# Design review: a nanobody against a Streptomyces effector-associated domain 2-containing protein

A phenylalanine on one of the target's helices was the landmark of this site, surrounded in the starting model by nanobody side chains. The target was an effector-associated domain 2-containing protein from Streptomyces. All structures and changes in binding described here were computed, not measured.

Target sequence: MQTLVDELTLLDCVKDRGQRFEFVNAVAFGLDVELTYPDSTPRIDMMHLVRKVIHRPGGPEALIYAVRAVSGKDDAERIAAEAGIRTDGERPGPWPAPVFAEGVAQ

Starting nanobody sequence: QVQLVESGGGLVQAGGSLRLSCAASGSNFKVPIMGWYRQAPGKQRDFLAVIFDSGRTNYADSVKGRFTISRDNAKNTAYLQMNSLKVEDTAVYYCAALVYRGSLKIYWGQGTQVTVSS

Predicted complex (target, then binder):
């Protein structure tokens, strides 16, 4: 829990307020749960998010998939490894597979 | 409250094209993310494409290059252009939208049938 919050808080996409909301949106889209968003500091927002999702089915995977979608493959693989979250070859339930692919702005 | 209405489905021959639309109706909300999924009978619901209100998109590998997602933020409407359709694309297609109205919640449409005949 603490390591995951620390790693998420250091991401550039979490430090930037606009991109942080986009990251939270990506997590929320991957889960069948209603989420509130404090819109406070990066650390408070990540603690709130992780506490809300980490113990739900697919929650840890949804966090990593959102990192990949917004911050890229390298950050997602690093954080998954450090947090002990397996995402290789398994698709979470309703979470979109393309969150594993490169995010592409149009 | 918030309703998603899909349209544009139907019967098409293999190699053909269809354009699906999904409108999020209601007032006093934002729609940060819209996406398309499909489900064939007896199969799990499959992700196809997603688009953020920033314009960021992601696609399933199985449809990359054939399907294009787009949106009109003013209308809260997403579109899925489906080209080079194959019989394997036959399914019920669902729109999903992440809606922000004090909190974030996903809404699903009721689905539209797409049937691709050989």
């Amino acid at each position: 829990m603490q390591t995951l919050v620390d790693e998420l808080t250091l991401l550039d996409c979490v430090k930037d307020r606009g991109q942080r909301f986009e990251f939270v949106n990506a997590v929320a889209f991957g889960l069948d749960v209603e989420l509130t968003y404090p819109d406070s500091t990066p650390r408070i927002d990540m603690m709130h998010l992780v506490r809300k999702v980490i113990h739900r089915p697919g929650g840890p995977e949804a966090l990593i998939y959102a990192v990949r979608a917004v911050s890229g493959k390298d950050d997602a693989e690093r954080i998954a490894a450090e947090a002990g979250i397996r995402t290789d070859g398994e698709r979470p339930g309703p979470w979109p597979a393309p969150v594993f692919a490169e995010g592409v702005a149009q | 409250q918030v309703q998603l209405v899909e349209s544009g489905g139907g019967l098409v021959q293999a190699g053909g094209s269809l354009r699906l639309s999904c409108a999020a109706s209601g007032s006093n909300f934002k729609v940060p993310i819209m996406g398309w999924y499909r489900q064939a009978p007896g199969k799990q619901r499959d992700f196809l494409a997603v688009i953020f209100d920033s314009g960021r998109t992601n696609y399933a590998d199985s449809v990359k290059g054939r399907f294009t997602i787009s949106r009109d933020n003013a209308k809260n409407t997403a579109y899925l252009q489906m080209n080079s359709l194959k019989v394997e694309d036959t399914a019920v297609y669902y729109c999903a939208a992440l809606v922000y109205r004090g909190s974030l919640k996903i809404y699903w449409g009721q689905g539209t049938q797409v049937t691709v005949s050989s």

Numbering runs sequentially along each chain and follows no antibody scheme. The landmark, target Phe29, lay against binder Ile33 in CDR1, Tyr37 in the framework, Val50 in CDR2, and Ala96, Leu98 and Ile106 in CDR3. CDR2 also met target Glu22, while CDR3 reached the target loop from Glu34 to Thr36. Each candidate carried one substitution and was compared with the running best, initially the starting design.

## CDR1 and CDR3 along the target helix

Pro32Met replaced a CDR1 proline that rested against target Asn25. The predicted verdict was a large loss. The candidate could not be placed on the target with confidence, so there were no new contacts to examine. A long nonpolar side chain may have been a poor neighbour for the amide of Asn25.

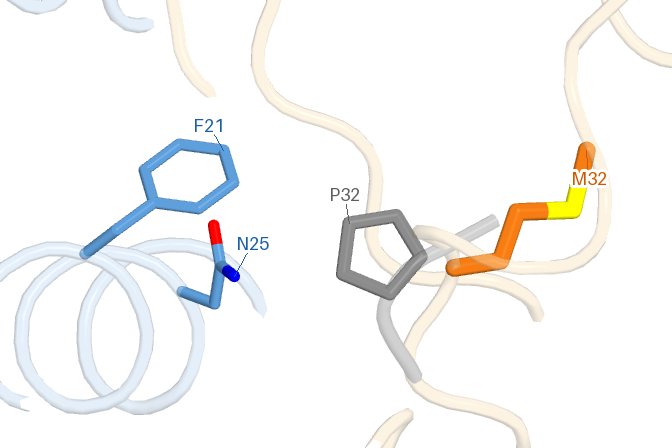
Pro32Met is overlaid on the earlier design's pose, with the old side chain in gray, the new one in orange, and target Phe21 and Asn25 in blue. Here and below, any dashes link polar atoms that lie close in one sampled model; only those that persist from model to model count as bonds in the text.

Leu104Asn changed a CDR3 leucine that touched target Phe21, Asn25 and Ala28 and shared a backbone-to-backbone hydrogen bond with target Leu35. The candidate's modelled grip was about as tight as before. Asn104 gave up those contacts for a hydrogen bond to Asn25. Binder Ile106 gained contact with target Asp32, while binder Val50 lost Phe29 and binder Leu98 lost Ala28 and Phe29. The gains may have roughly offset the losses, and the substitution was not kept.

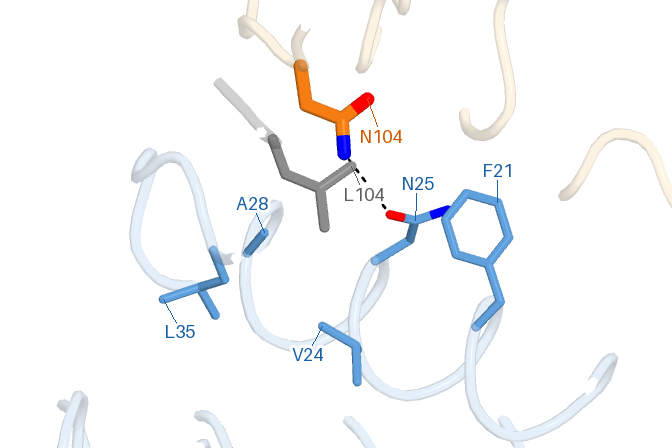
Leu104Asn is shown with target Phe21, Val24, Asn25, Ala28 and Leu35.

Leu98Phe put an aromatic ring in place of the CDR3 leucine lying across target Asn25, Ala28 and Phe29. What it did was sharply reduce predicted binding. No reliable pose emerged. Both side chains are hydrophobic, so the likelier difficulty was fitting a larger, rigid ring against the helix.

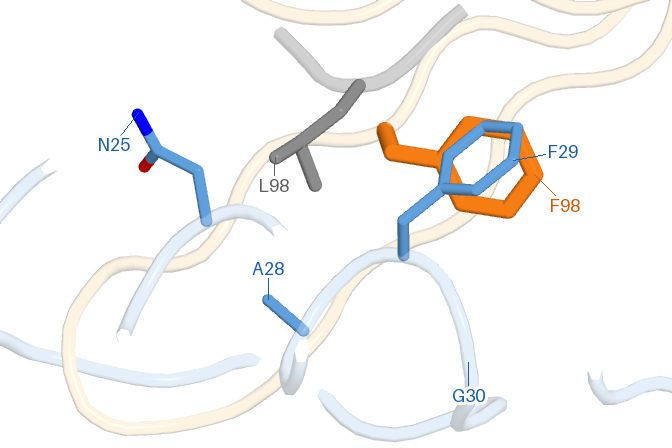
Leu98Phe is overlaid on the earlier pose beside target Asn25, Ala28, Phe29 and Gly30.

Gly35Leu added a side chain at the end of CDR1, where glycine only grazed target Phe29. It was predicted to strongly disfavor complex formation, and the model settled on no convincing arrangement. The absence of a side chain here may have been what left room for the target's ring.

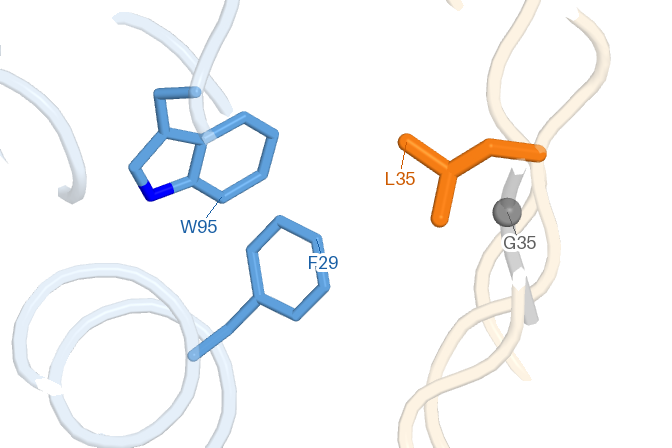
Gly35Leu is shown with target Phe29 and Trp95.

Ala96His exchanged a small CDR3 side chain, also in contact with target Phe29, for a polar ring. The computed verdict was a heavy loss, with no dependable pose. Histidine probably needed more room than alanine's methyl group, and its nitrogens would have been costly to bury without partners.

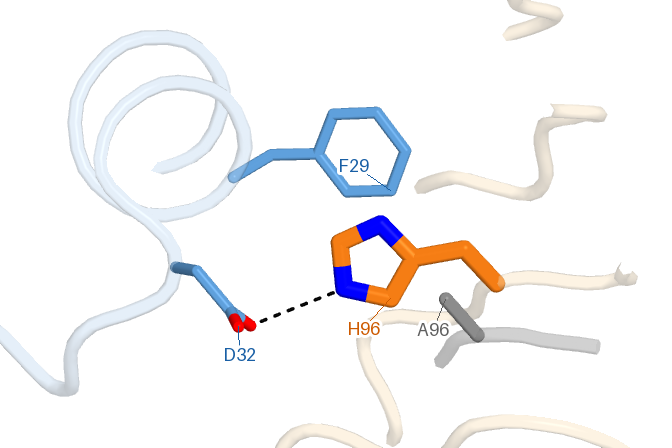
Ala96His is shown with target Phe29 and Asp32.

Pro32Glu placed an acidic side chain where the CDR1 proline met target Asn25. The candidate's predicted grip was tighter than before. Glu32 stayed against Asn25, formed a hydrogen bond with it and also reached target Phe21. A carboxylate can accept a hydrogen bond from an amide far more readily than methionine can, which plausibly separated these similarly long side chains. This candidate became the running best.

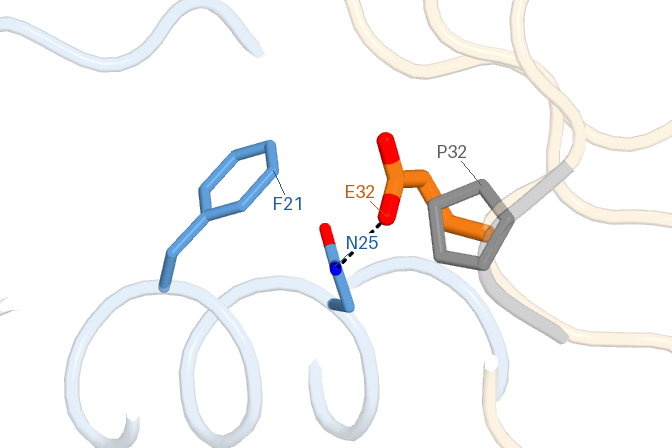
Pro32Glu is shown with target Phe21 and Asn25.

Leu98Tyr, made with Glu32 now in place, altered the binder leucine that spanned target Asn25, Ala28 and Phe29. Its effect was to cut expected binding severely, leaving no trustworthy model of the complex. Tyrosine fared as phenylalanine had, which suggested that aromatic bulk did not fit here, with or without a hydroxyl.

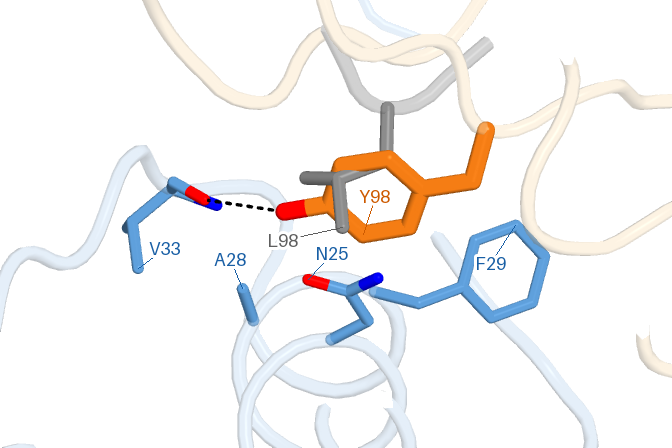
Leu98Tyr is shown with target Asn25, Ala28, Phe29 and Val33.

Glu32Leu replaced the binder glutamate that touched target Phe21 and hydrogen-bonded to target Asn25. The prediction was that it greatly disfavored complex formation, and its placement was uncertain. Together with the methionine result, this suggested that a side chain extending beyond the compact proline needed a polar end to meet Asn25.

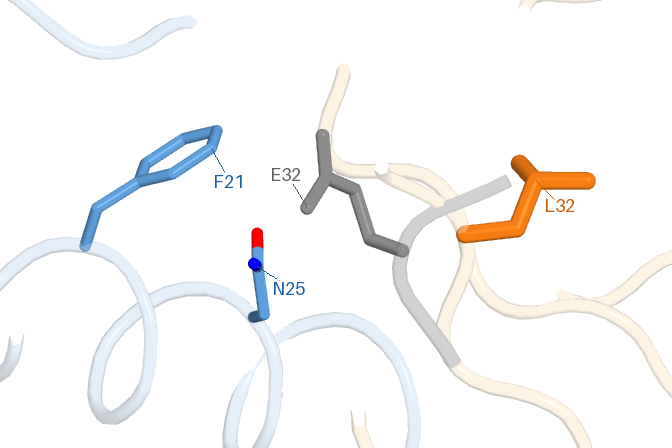
Glu32Leu is overlaid on the earlier pose beside target Phe21 and Asn25.

## The CDR2 and CDR3 flanks

Ile106His changed a CDR3 isoleucine that, in the running best, lay against target Phe29 and Asp32. The modelled verdict was neutral. His106 kept both neighbours, reached target Pro98 and hydrogen-bonded to Asp32. The cost of taking a polar ring out of water may have cancelled the value of these additions, and the running best kept isoleucine.

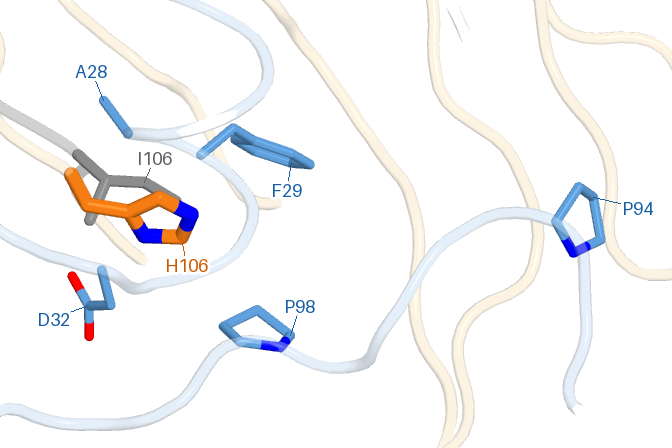
Ile106His is shown with target Ala28, Phe29, Asp32, Pro94 and Pro98.

Arg56Met removed the charge from a CDR2 residue that formed a salt bridge with target Glu22 and leaned on both Glu22 and target Val70. The candidate's computed grip was far looser than before, and no pose could be assigned with confidence. Methionine can mimic arginine's hydrocarbon stem but cannot pair with a carboxylate, so the missing salt bridge was a likely cause.

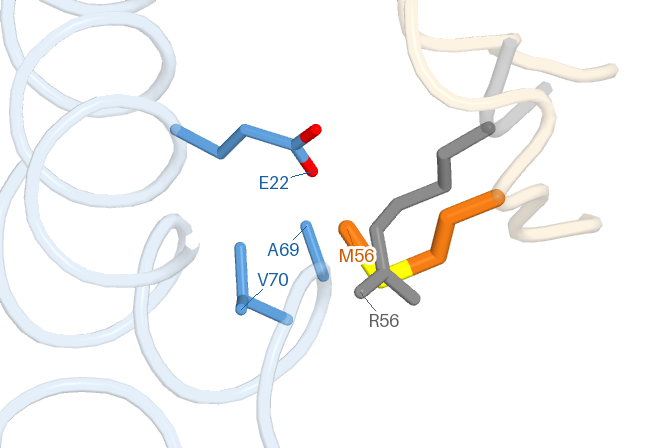
Arg56Met is shown with target Glu22, Ala69 and Val70.

Leu104Asn was tried again, now alongside Glu32, with the binder leucine still touching target Phe21, Asn25 and Ala28 and bonded to the backbone of target Leu35. What it did this time was reduce predicted binding. Asn104 again hydrogen-bonded to Asn25, but the nanobody shifted. Binder Glu32 lost its hydrogen bond and packing with Asn25, and binder Leu98 lost Ala28, although binder Arg56 gained a hydrogen bond to the backbone of target Val70. Asn104 may have competed with Glu32 for the same target amide, which would explain why it had been neutral alongside Pro32.

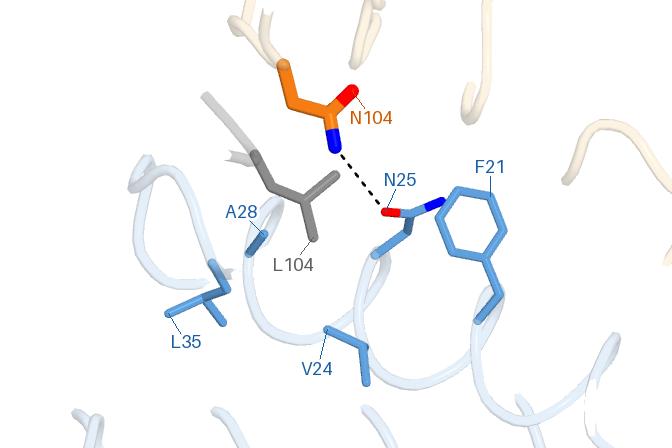
Leu104Asn is shown among target Phe21, Val24, Asn25, Ala28 and Leu35.

Phe52Tyr added a hydroxyl to the CDR2 ring that sat against target Glu22, Ala26 and Val70. It was expected to make complex formation much less favorable. Without a credible pose the cause remained a guess, but the hydroxyl may have found neither space nor a hydrogen-bonding partner.

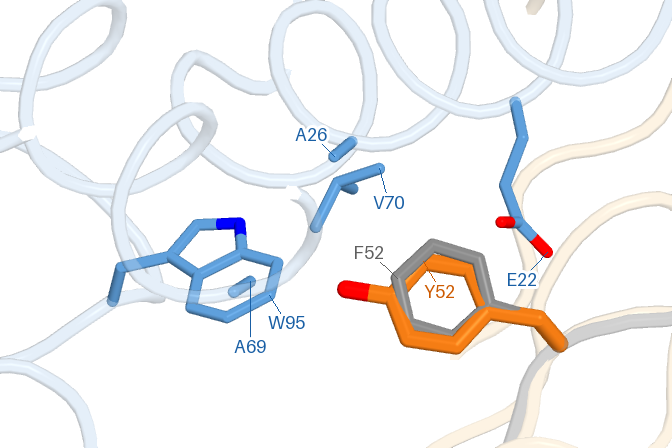
Phe52Tyr is overlaid on the earlier pose beside target Glu22, Ala26, Ala69, Val70 and Trp95.

Arg56Tyr put a neutral aromatic residue where the binder arginine had paired with target Glu22 and touched target Val70. The predicted verdict was a large loss, and the binding geometry was unresolved. Neither a flexible hydrophobic chain nor a hydroxyl-bearing ring had stood in for arginine, which strengthened the inference that its positive charge mattered.

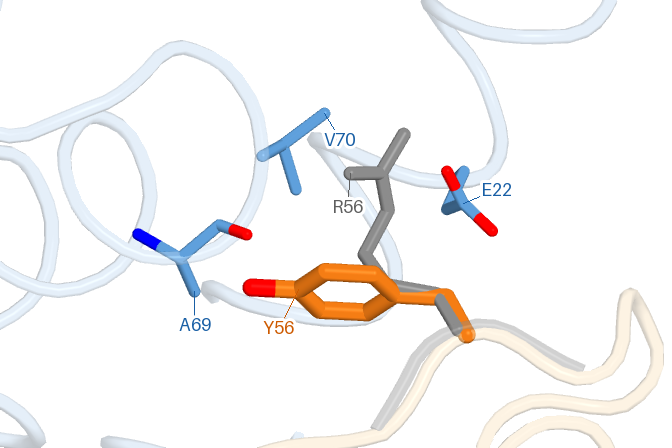
Arg56Tyr is overlaid on the earlier pose beside target Glu22, Ala69 and Val70.

## CDR3 and the target loop after the helix

Ile106Ala trimmed the binder side chain next to target Phe29 and Asp32 to a methyl group. The candidate's predicted hold on the target was much looser, with no reliable placement. Because histidine had been tolerated, the likely problem was too little bulk to cover the edge of Phe29.

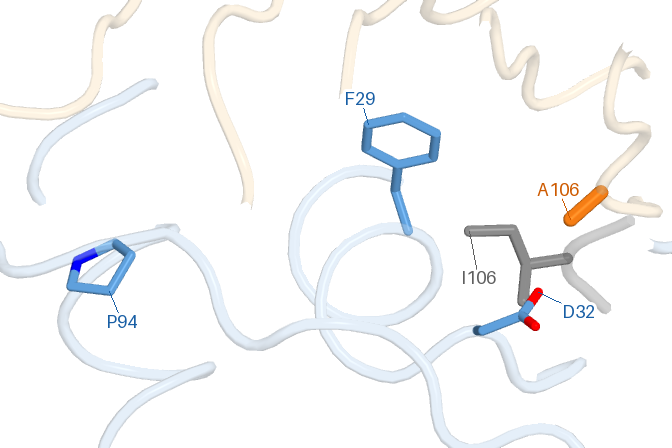
Ile106Ala is shown with target Phe29, Asp32 and Pro94.

Lys105Asn shortened and neutralized a CDR3 residue that ran alongside target Glu34. Its effect was a steep drop in modelled binding, and no well-defined complex emerged. Lysine's reach or its general attraction to the acidic loop may have mattered, but its modest contact, which included no salt bridge, did not explain so large a change.

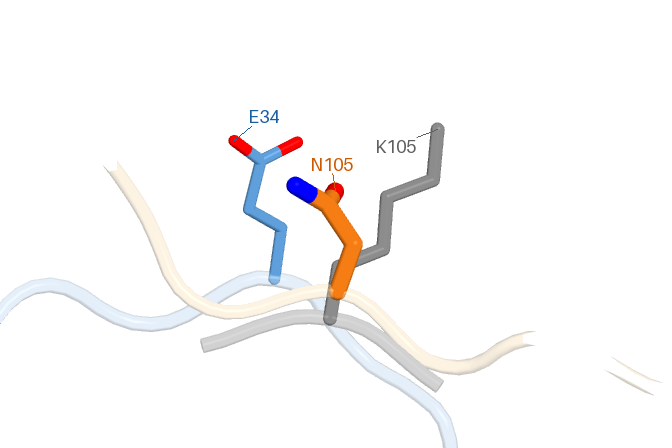
Lys105Asn is overlaid on the earlier pose beside target Glu34.

Ile106Val removed a single carbon from the binder isoleucine that contacted target Phe29 and Asp32. It was predicted to favor complex formation. Val106 touched the same target residues, so the contacts alone did not account for the gain. Valine may have fitted more comfortably while keeping the coverage that alanine lacked. It was carried forward with Glu32 in the new running best.

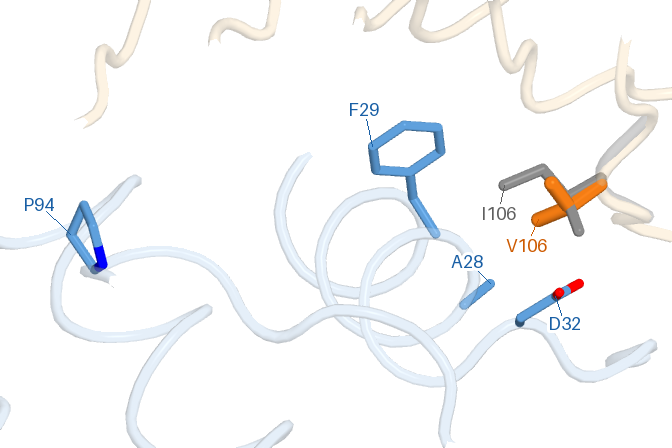
Ile106Val is shown with target Ala28, Phe29, Asp32 and Pro94.

Ser103Thr added a methyl group to the CDR3 serine that touched and hydrogen-bonded to target Glu34. The computed verdict was essentially no change. Thr103 preserved both interactions, probably because it retained a hydroxyl. Elsewhere, binder Arg56 gained a hydrogen bond to the backbone of target Ala69, while binder Glu32 lost its hydrogen bond to target Asn25. The running best kept serine.

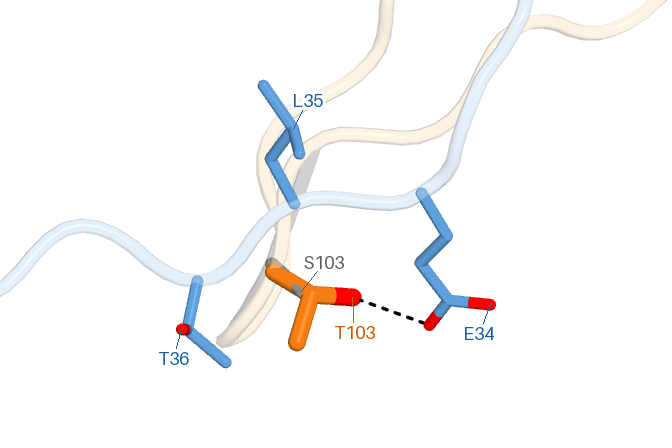
Ser103Thr is shown with target Glu34, Leu35 and Thr36.

Leu104Tyr enlarged the binder residue that rested on target Phe21, Asn25 and Ala28 and paired with the backbone of target Leu35. The candidate's expected grip was looser than before. Tyr104 kept only Phe21 of those partners and met target Glu34 through packing and a backbone hydrogen bond. The pose moved, separating binder Glu32 from Asn25 and binder Phe47 from target Pro94. In exchange, binder Gln44 hydrogen-bonded to target Arg91, binder Asn58 bonded to the backbone of target Arg68, and binder Phe52 reached target Ala69. These additions apparently did not repay the disturbed fit along the helix, and leucine stayed.

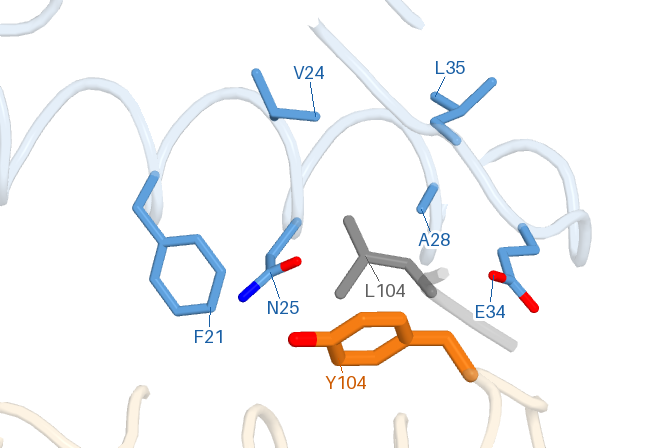
Leu104Tyr is shown with target Phe21, Val24, Asn25, Ala28, Glu34 and Leu35.

## The whole interface

The best design overall carried Pro32Glu and Ile106Val. It was predicted to bind far better than the starting nanobody, and its interface was modelled with confidence.

Final nanobody sequence: QVQLVESGGGLVQAGGSLRLSCAASGSNFKVEIMGWYRQAPGKQRDFLAVIFDSGRTNYADSVKGRFTISRDNAKNTAYLQMNSLKVEDTAVYYCAALVYRGSLKVYWGQGTQVTVSS

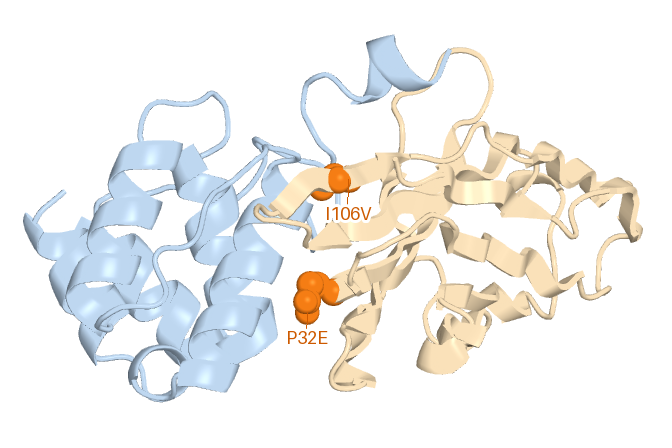
The final complex is shown with the target in pale blue, the binder in pale orange, and the side chains that differ from the start as orange spheres.

The predictions favored a close-fitting, largely hydrophobic enclosure for target Phe29, built from binder Ile33, Tyr37, Val50, Ala96, Leu98 and Val106. They preferred small residues at binder positions 35 and 96, leucine at 98, and moderate bulk at 106, where valine did best. Binder Phe47, Val50, Phe52, Tyr37 and Trp108 extended the interface over the target loop from Pro94 to Pro98, although of these only Phe52 was varied.

Around that core, the predictions favored specific partners. In CDR1, that meant a hydrogen-bond acceptor, Glu32, for target Asn25. In CDR2, it meant the positive charge of Arg56 for target Glu22, with the plain ring of Phe52 alongside. In CDR3, it meant Leu104 against the helix with its backbone paired to target Leu35, and Lys105 beside target Glu34, where either serine or threonine at binder position 103 could supply a hydroxyl.

On this computed evidence, the binder changes to avoid were added bulk at 35, 96 or 98, larger nonpolar side chains at 32, tyrosine at 52, uncharged replacements at 56 or 105, truncation to alanine at 106, and replacements at 104 that drew Glu32 away from target Asn25.